Mutations in an antibody Fv against a bacterial MmcQ/YjbR family protein

The target was a bacterial MmcQ/YjbR family DNA-binding protein: MEVDFFREYCLSKGNTTESQPFGFDNVVFKLGKKIFAILSFSDYNPTCNLKCSPEFALELREKYPQVKPGYHMNKQHWNTLELNTGLGDEIILELIDHSYTLIANSLSKSERIELGI

The starting Fv, numbered sequentially along each chain, was: VH: EVQLQESGPSLVKPSQTLSLTCSVTGDSIRSYYWSWIRKFPGNKLEYMGYIDNNGDTIYHPSLKSRISITRDTSKNQHYLQLSSVTTEDTATYYCANDGMEYWGEGTLVTVSA VL: DIVLTQSPATLSVTPGDSVSLSCRASQSVDKHLHWYQQKSHESPRLLIKYAFYRISGIPSRFSGSGSGTDFTLSINSVETEDFGMYFCQQHTLSSSTFGGGTKLEIK

Backbone model:
């Protein structure tokens, strides 16, 4: 998956912002104040971190060698994927949606009011 | 909104230590990596190094023996120290988050006898 | 040591013109090439990182291209607010250098 397409898809999800809190090589995508995706430009293979339910994360890692435990993230709830390893775009988009939904469902009532949802 | 402001002496004598403070408002410094950049006379920019959210540092190799970047989370400040300065260290010094989203206004430091 | 050579040193244009600024590296930097704007009496502003990734809030008239040694910053239809200095930077854990800059000025 191309980095520009990953970025555009993340930003197309409602109420999202982009920032760079963790150095030059990383871009985070937030729903409100909570991170749902991290894009990393380190080296020659861009990677992303996406939130995942623990049971689904284990299933994905067994099925797809390209899905690995989250790098510098909680390994039970985050996966790391290389964007240029032949993992299909449809799967990556589904994992972005899954992460976004998990973060959206974790918002408090006050956070939803601040976002207008 | 995150805002940054540099402070410190505008004049330092050769062989002394240059010490600058970056004061951060609008968010906790624990939420970001922080870097220092300087601009020499003649519009030459140099990236000096950063401190991460665990307090670990990476420095430009040319400065590694003389530079220290530290932080005080209780004051929401981070600091630059550059030891054994010479006139070649005269520059405008900027603090920024390491993603280069937020910059201080810069402070001119002159090294002169 | 990686040297970045920016050309031209000065570019005089009328608002509405489209322009291209060049940055050439003395050796390959892959896509580790970044673009900044600095207006008079202001701090630098990151425009584009990794050759092509436009930073959030930067107008779409700015775009970047290139890989290896030859890089271009393009500004489609220059606006009066775009005049100032433009710097390229290569940045890795072991090396970080800036080009000498291109001054974009009103004709």
């Amino acid at each position: 998956m191309e980095v520009d397409f990953f970025r555009e898809y993340c930003l197309s999800k409602g109420n999202t912002t982009e920032s760079q809190p963790f150095g030059f090589d990383n871009v985070v995508f937030k729903l409100g104040k909570k991170i749902f995706a991290i894009l990393s430009f380190s080296d020659y293979n861009p990677t992303c971190n996406l939130k995942c339910s623990p049971e689904f994360a284990l299933e994905l890692r067994e099925k797809y060698p390209q899905v690995k435990p989250g790098y510098h993230m909680n390994k039970q709830h985050w996966n790391t994927l290389e964007l240029n390893t032949g993992l299909g775009d449809e799967i990556i988009l589904e994992l972005i949606d899954h992460s976004y939904t998990l973060i959206a469902n974790s918002l408090s009532k006050s956070e939803r009011i601040e976002l207008g949802i | 909104e995150v805002q940054l402001q540099e402070s410190g002496p505008s004049l330092v004598k050769p062989s002394q230590t240059l010490s600058l403070t970056c004061s951060v408002t609008g968010d906790s410094i624990r939420s970001y990596y922080w870097s220092w950049i300087r601009k020499f006379p003649g519009n030459k920019l140099e990236y000096m190094g950063y401190i991460d959210n665990n307090g670990d540092t990476i420095y430009h190799p040319s400065l590694k023996s003389r530079i220290s970047i530290t932080r005080d989370t209780s004051k929401n400040q981070h600091y630059l120290q550059l030891s054994s300065v010479t006139t070649e260290d005269t520059a405008t010094y900027y603090c920024a988050n390491d993603g280069m989203e937020y910059w201080g206004e810069g402070t001119l430091v002159t090294v002169s006898a | 040591d990686i040297v970045l050579t920016q050309s031209p040193a000065t570019l005089s244009v009328t608002p509405g013109d489209s322009v291209s600024l060049s940055c050439r590296a003395s050796q390959s930097v892959d896509k580790h090439l970044h673009w900044y704007q600095q207006k008079s009496h202001e701090s630098p502003r990151l425009l584009i990182k990794y050759a092509f990734y436009r930073i959030s809030g930067i107008p779409s008239r700015f775009s970047g291209s290139g890989s290896g040694t030859d890089f271009t910053l393009s500004i489609n239809s220059v606006e009066t607010e775009d005049f100032g200095m433009y710097f390229c930077q290569q940045h890795t854990l072991s090396s970080s250098t800036f080009g000498g800059g291109t001054k974009l000025e009103i004709k």

All structures and binding outcomes here were predicted by computer, and none was measured.

The first variant was heavy D98T + light L93R. Heavy Asp98 had rested against target Gly23, while light Leu93 had no lasting contact. Introducing the pair raised predicted affinity, and it became the baseline. Heavy Thr98 also reached target Phe24, as did heavy Tyr47 and light Gln89, while light Arg93 found no partner. A neutral side chain probably suited the aromatic ring better than a carboxylate, though the two mutations were not separated.

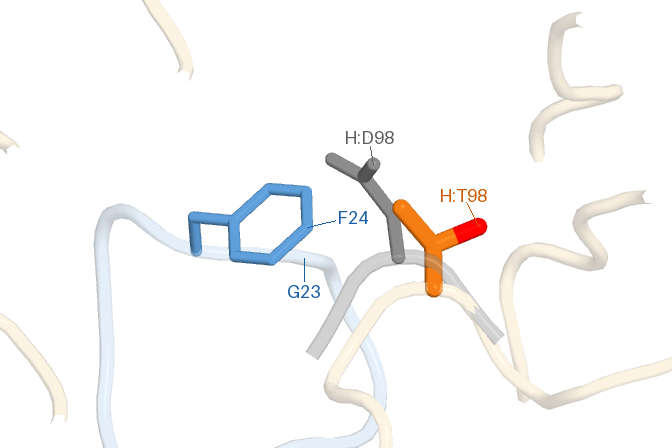
Heavy D98T beside target Gly23 and Phe24, with the old side chain gray, the new one orange and target residues blue. Each close-up shows one of several predicted models, with close polar atoms joined by dashes; some don't hold up in repeat predictions, and the text doesn't count them.

Heavy Y33V + light F52A replaced two aromatics. Heavy Tyr33 had lain against target Phe22 and shared a backbone hydrogen bond with Pro21, and light Phe52 had touched target Val3. According to the prediction, this variant bound worse than the baseline, and it was dropped. Heavy Val33 kept both contacts, but light Ala52 lost touch with the target. Less nonpolar surface at either site could explain the decline.

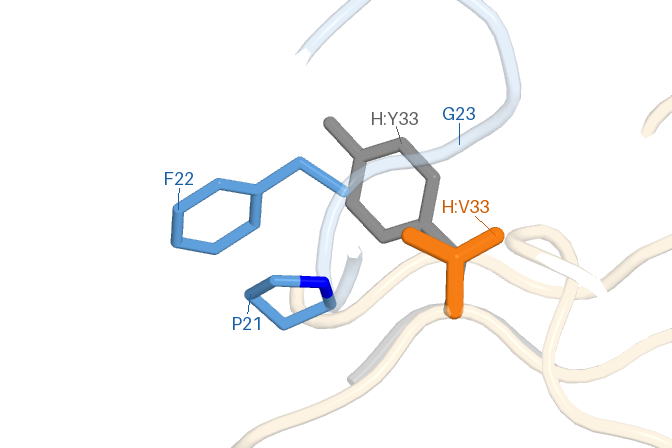
Heavy Y33V with target Pro21, Phe22 and Gly23.

In heavy G99N + light Y50W, the glycine had grazed target Gln20 and Gly23, and the tyrosine had leaned on target Phe41. The pair made predicted binding much weaker and was discarded. No reliable pose emerged, so crowding by the larger side chains was only a guess.

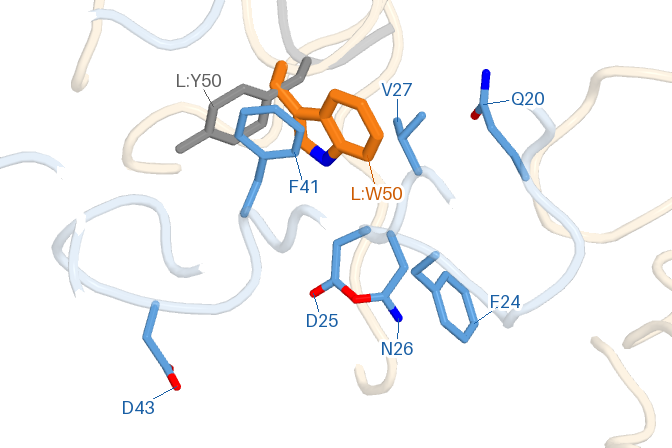
Light Y50W among target Phe24, Asp25, Val27 and Phe41.

Heavy G99D + light F52S changed the same glycine and the phenylalanine next to target Val3. With these mutations, the modelled complex seemed far more loosely bound, and the baseline stood. The Fv again could not be placed with confidence. The shared position suggested that heavy 99 had little room for a side chain.

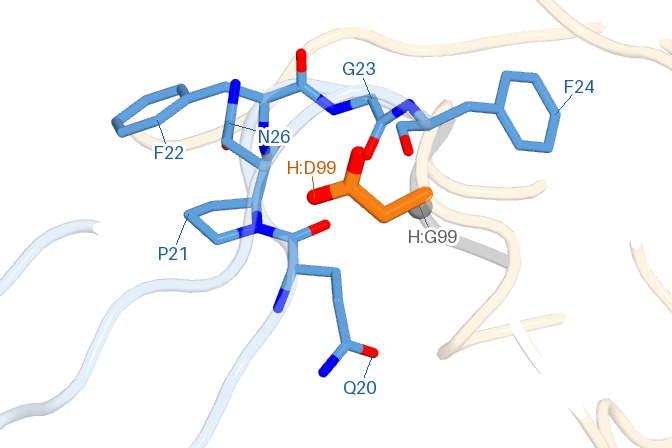
Heavy G99D, laid onto the baseline's pose, near target Gln20, Gly23 and Phe24.

Heavy T98E + light I55V altered a threonine touching target Gly23 and Phe24 and an isoleucine at the fringe of target Arg7 and Gln20. The Fv was expected to bind less avidly, so neither mutation was kept. Light Val55 stayed peripheral, while heavy Glu98, heavy Tyr47 and light Gln89 all lost target Phe24. As with the original aspartate, an acid at heavy 98 seemed a poor neighbour for that ring.

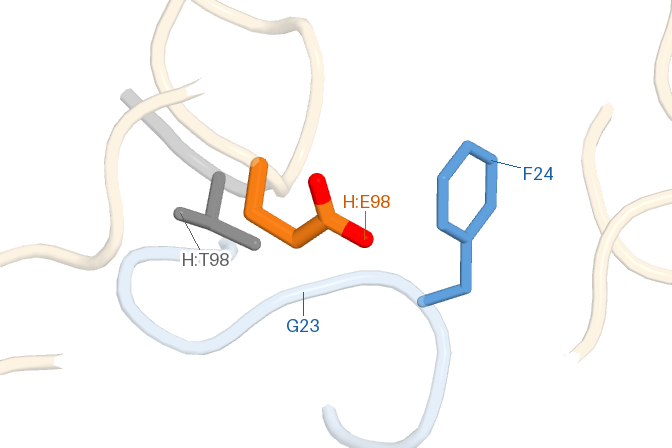
Heavy T98E beside target Gly23 and Phe24.

Next came heavy E101I + light Y53W. Heavy Glu101 had contacted target Ser19 and Gln20, hydrogen bonding to the latter's backbone. Light Tyr53 had lain among target Val3, Arg7, Glu18, Val27 and Phe41, with hydrogen bonds to Arg7 and Glu18. Introducing both mutations sharply lowered predicted affinity, and the variant was set aside. There was no trustworthy pose to inspect, but an isoleucine side chain cannot supply the glutamate's hydrogen bond.

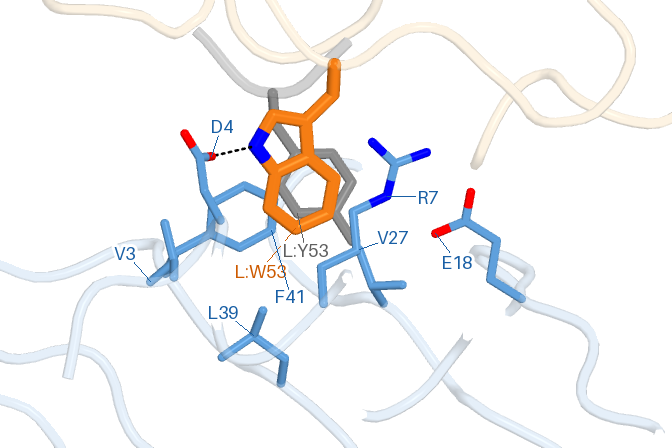
Light Y53W among target Val3, Asp4, Arg7, Glu18 and Phe41.

Light Y50H + Y53W replaced that same tyrosine along with light Tyr50, which had touched target Phe41. According to the prediction, this variant bound better, and it became the baseline. Light His50 met target Phe24 and Phe41 and hydrogen bonded to the Phe24 backbone. Light Trp53 covered target Val3, Asp4, Arg7 and Phe41 and hydrogen bonded to Asp4. Both rings offered a flat face and an NH donor, which plausibly suited this partly polar surface. The result also cast suspicion on heavy E101I in the preceding variant.

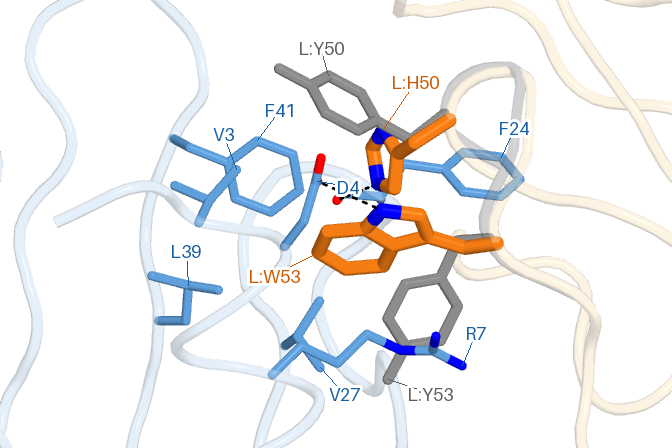
Light Y50H + Y53W, with the old binder laid onto the new pose, near target Asp4, Arg7, Phe24 and Phe41.

Heavy Y33W + light H32R changed the tyrosine at target Pro21 and Phe22 and a histidine that had only skimmed target Asp25, Phe41 and Ser42. The pair made predicted binding essentially no different and was not adopted. Heavy Trp33 preserved the tyrosine's contacts, and light Arg32 formed salt bridges with target Asp25 and Asp43. The contacts did not explain why these bridges brought no net gain.

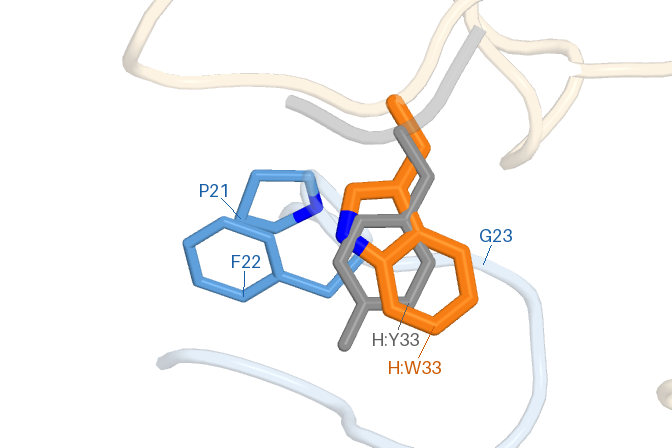
Heavy Y33W with target Pro21, Phe22 and Gly23.

In heavy E101D + light H91L, the glutamate had held target Ser19 and Gln20, and the histidine had bordered target Phe24. With both changed, the modelled complex seemed much more loosely bound, and the baseline remained. Heavy Asp101 kept the bond to the target Gln20 backbone. Light Leu91 still touched target Phe24, but heavy Met100 and light His34 no longer did, suggesting a disturbed pocket around the ring.

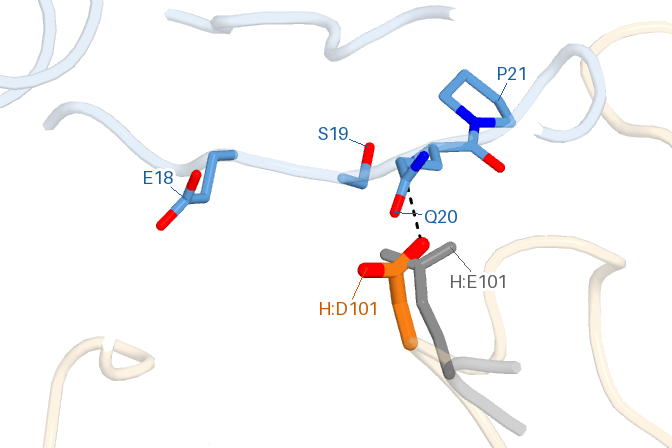
Heavy E101D alongside target Glu18, Ser19, Gln20 and Pro21.

Light H32R + R54S revisited the histidine near target Asp25 and changed an arginine whose backbone had hydrogen bonded to target Arg7. The prediction was that this Fv might well bind more avidly, and it became the baseline. Light Arg32 formed a salt bridge with target Asp25 and hydrogen bonded to the backbone of target Phe41 and Ser42. Light Ser54 kept its backbone bond, and light Lys31 gained a salt bridge with target Asp4. Since light H32R had brought no gain with another partner, removing a positive charge near target Arg7 may have mattered, alone or in combination.

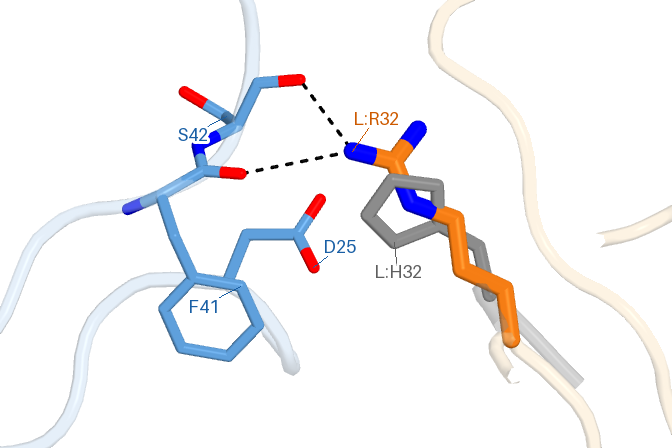
Light H32R with target Asp25, Phe41 and Ser42.

Heavy G99Y + light K49M followed. The glycine's backbone had hydrogen bonded to target Gln20. The lysine, a framework residue, had paired with target Glu18, hydrogen bonded to Gln20 and touched Phe24, while lying near the like charge of target Arg7. Introducing the pair greatly lowered predicted affinity, and it was rejected. No dependable pose resulted, and either bulk at heavy 99 or loss of the lysine's polar contacts could have been responsible.

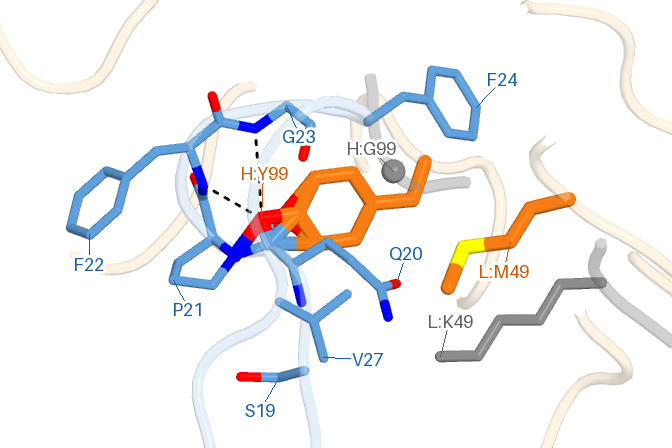
Heavy G99Y + light K49M around target Gln20, Gly23 and Phe24.

Heavy Y33F + light H34F altered the tyrosine at target Pro21 and Phe22 and a histidine flanking target Phe24. According to the prediction, this variant bound worse than the baseline, which was retained. Both phenylalanines kept their predecessors' contacts, but light Leu46 lost target Phe24 and heavy Gly99 lost its bond to target Gln20. The larger ring at light 34 may have shifted the target loop.

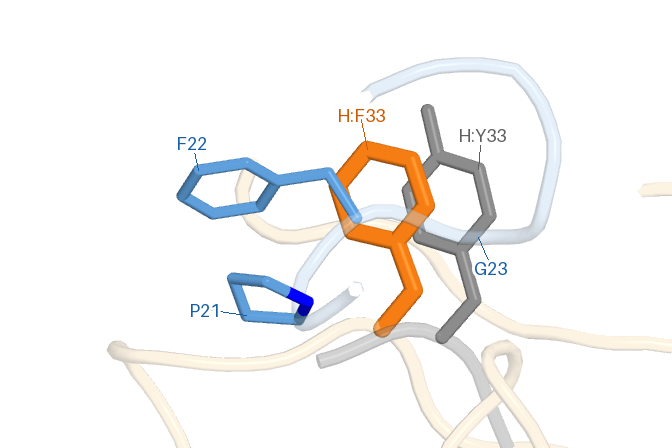
Heavy Y33F near target Pro21, Phe22 and Gly23.

In heavy Y32M + N97V, the tyrosine had sat against target Pro21, and the asparagine had brushed target Gln20 and Pro21. The mutations made computed binding much weaker and were dropped. Heavy Met32 still met the proline, heavy Val97 had no stable contact, and heavy Gly99 again lost its hydrogen bond. Aromatic rings stack well on proline, so methionine may have been a poor substitute, though the valine could also have contributed.

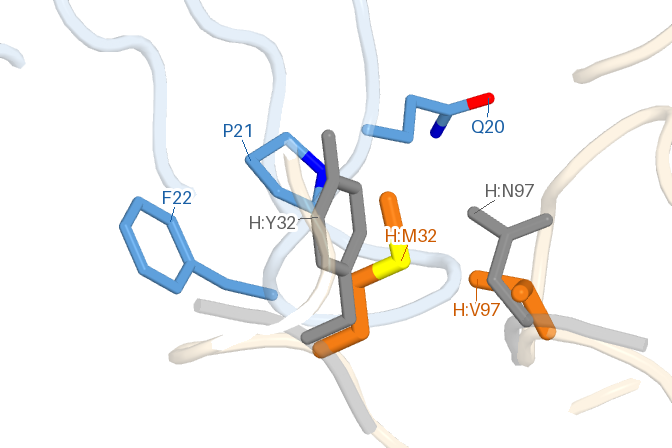
Heavy Y32M + N97V with target Gln20, Pro21 and Phe22.

Heavy E101D + light S54T shortened the acid at target Ser19 and Gln20 and added a methyl to the serine whose backbone held target Arg7. With this pair, the modelled complex seemed about as tightly bound, and the baseline was unchanged. Both residues kept those contacts. Aspartate therefore looked acceptable at heavy 101, making light H91L the likelier cause of the earlier large loss.

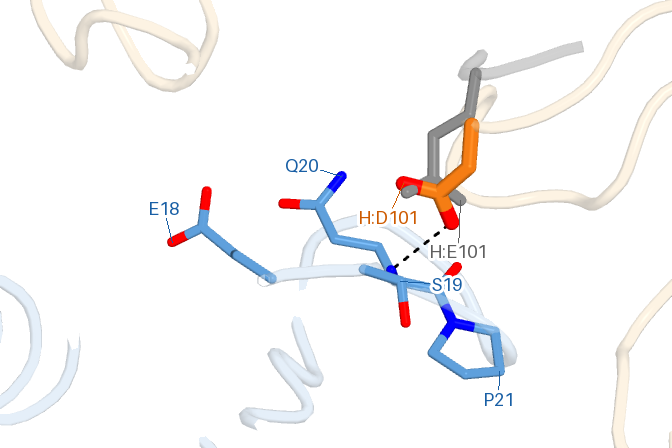
Heavy E101D next to target Ser19 and Gln20.

Light H50Y + W53Y restored the starting tyrosines. The histidine had engaged target Phe24 and Phe41, and the tryptophan target Asp4, Arg7 and Phe41. With this reversal, the Fv was expected to bind far less avidly, so it was not kept. Light Tyr50 hydrogen bonded to target Asp25, and light Tyr53 to target Arg7 and Glu18. However, the bonds to target Asp4 and the Phe24 backbone disappeared, as did the light Lys31 salt bridge. Which partners were engaged apparently mattered more than how widely the rings reached.

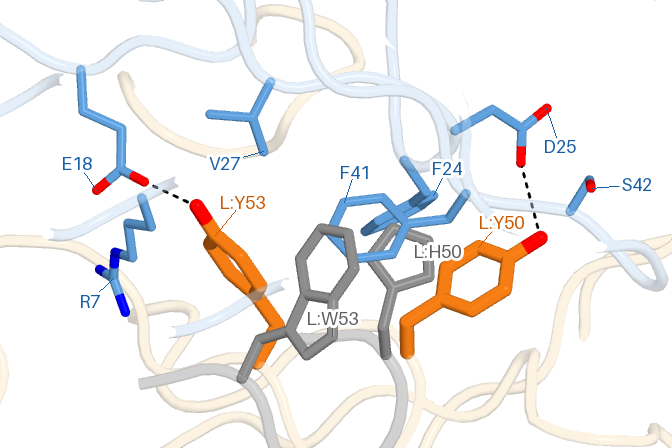
Light H50Y + W53Y, with the old binder laid onto the new pose, near target Arg7, Glu18, Phe24, Asp25 and Phe41.

Heavy Y33F + light H34I returned to the tyrosine on target Phe22 and the histidine on target Phe24. Introducing them lowered predicted affinity, and the baseline stood. The direct contacts survived, but light Leu46 and heavy Gly99 lost theirs, as with phenylalanine at light 34. Histidine's shape or polarity may thus have mattered more than size, although both variants also lacked the heavy Tyr33 hydroxyl.

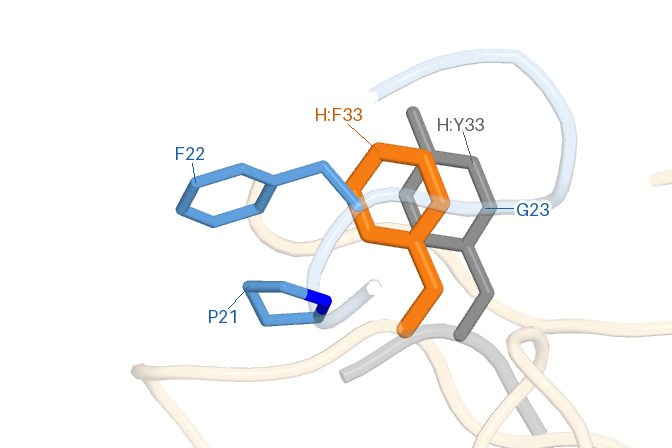
Heavy Y33F beside target Pro21, Phe22 and Gly23.

Heavy S31P + Y33L changed two neighbours of target Pro21 and Phe22, which the serine had scarcely reached and the tyrosine had held. According to the prediction, this variant bound far worse than the baseline, and it was discarded. Heavy Pro31 now pressed on both target residues and heavy Leu33 kept the tyrosine's partners, so the contacts did not account for the loss. Loop strain or the missing aromatic ring were possible causes.

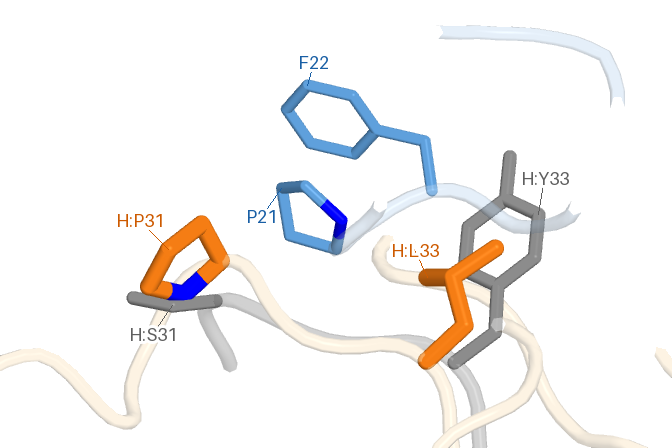
Heavy S31P + Y33L with target Pro21 and Phe22.

In heavy G99K + light R93G, the glycine had bonded through its backbone to target Gln20, and the arginine had no persistent contact. The pair made predicted binding much weaker and was not adopted. As with every replacement of heavy Gly99, no credible pose was found, again suggesting a lack of space.

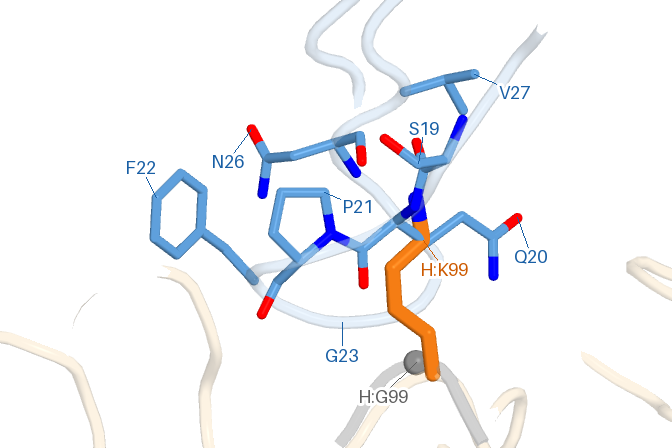
Heavy G99K, laid onto the baseline's pose, among target Gln20, Pro21, Phe22 and Gly23.

The best design carried heavy D98T and light H32R + Y50H + Y53W + R54S + L93R. It had a confidently modelled interface and was predicted to bind far better than the starting Fv: VH: EVQLQESGPSLVKPSQTLSLTCSVTGDSIRSYYWSWIRKFPGNKLEYMGYIDNNGDTIYHPSLKSRISITRDTSKNQHYLQLSSVTTEDTATYYCANTGMEYWGEGTLVTVSA VL: DIVLTQSPATLSVTPGDSVSLSCRASQSVDKRLHWYQQKSHESPRLLIKHAFWSISGIPSRFSGSGSGTDFTLSINSVETEDFGMYFCQQHTRSSSTFGGGTKLEIK

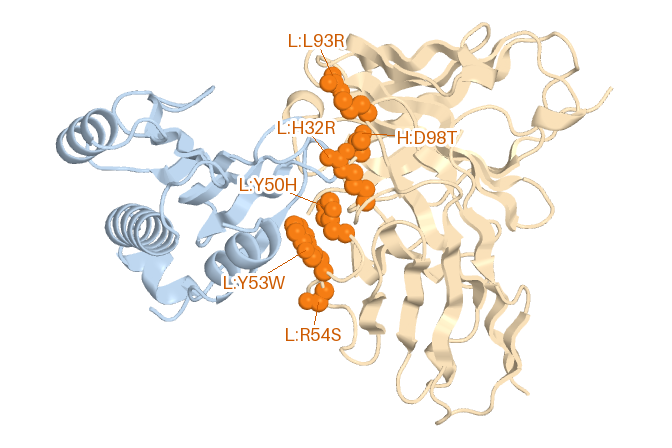
The final complex, with the target pale blue, the binder pale orange and side chains that differ from the start as orange spheres.

Overall, the predictions favored a close fit around the target loop from Gln20 to Asp25. On the heavy chain, this meant aromatics at 32 and 33 against target Pro21 and Phe22, threonine over an acid at 98, glycine at 99, and either acid at 101 to bond with the target Gln20 backbone. Target Phe24 was enclosed by heavy Met100 and light His34, Leu46, Lys49, His50 and His91. On the light chain, the clearest preference was for His50 and Trp53 together, rings able to hydrogen bond to the target's Phe24 backbone and Asp4. The favored design also set light Lys31, Arg32 and Lys49 opposite target Asp4, Asp25 and Glu18, with a small neutral residue at light 54 near target Arg7.

The predictions disfavored side chains at heavy 99, a nonpolar residue at heavy 101, aliphatic replacements for heavy Tyr32 and Tyr33, hydrophobic replacements for light His34, Lys49 and His91, and paired tyrosines at light 50 and 53. Because mutations always came in pairs, each single-position preference remained an inference.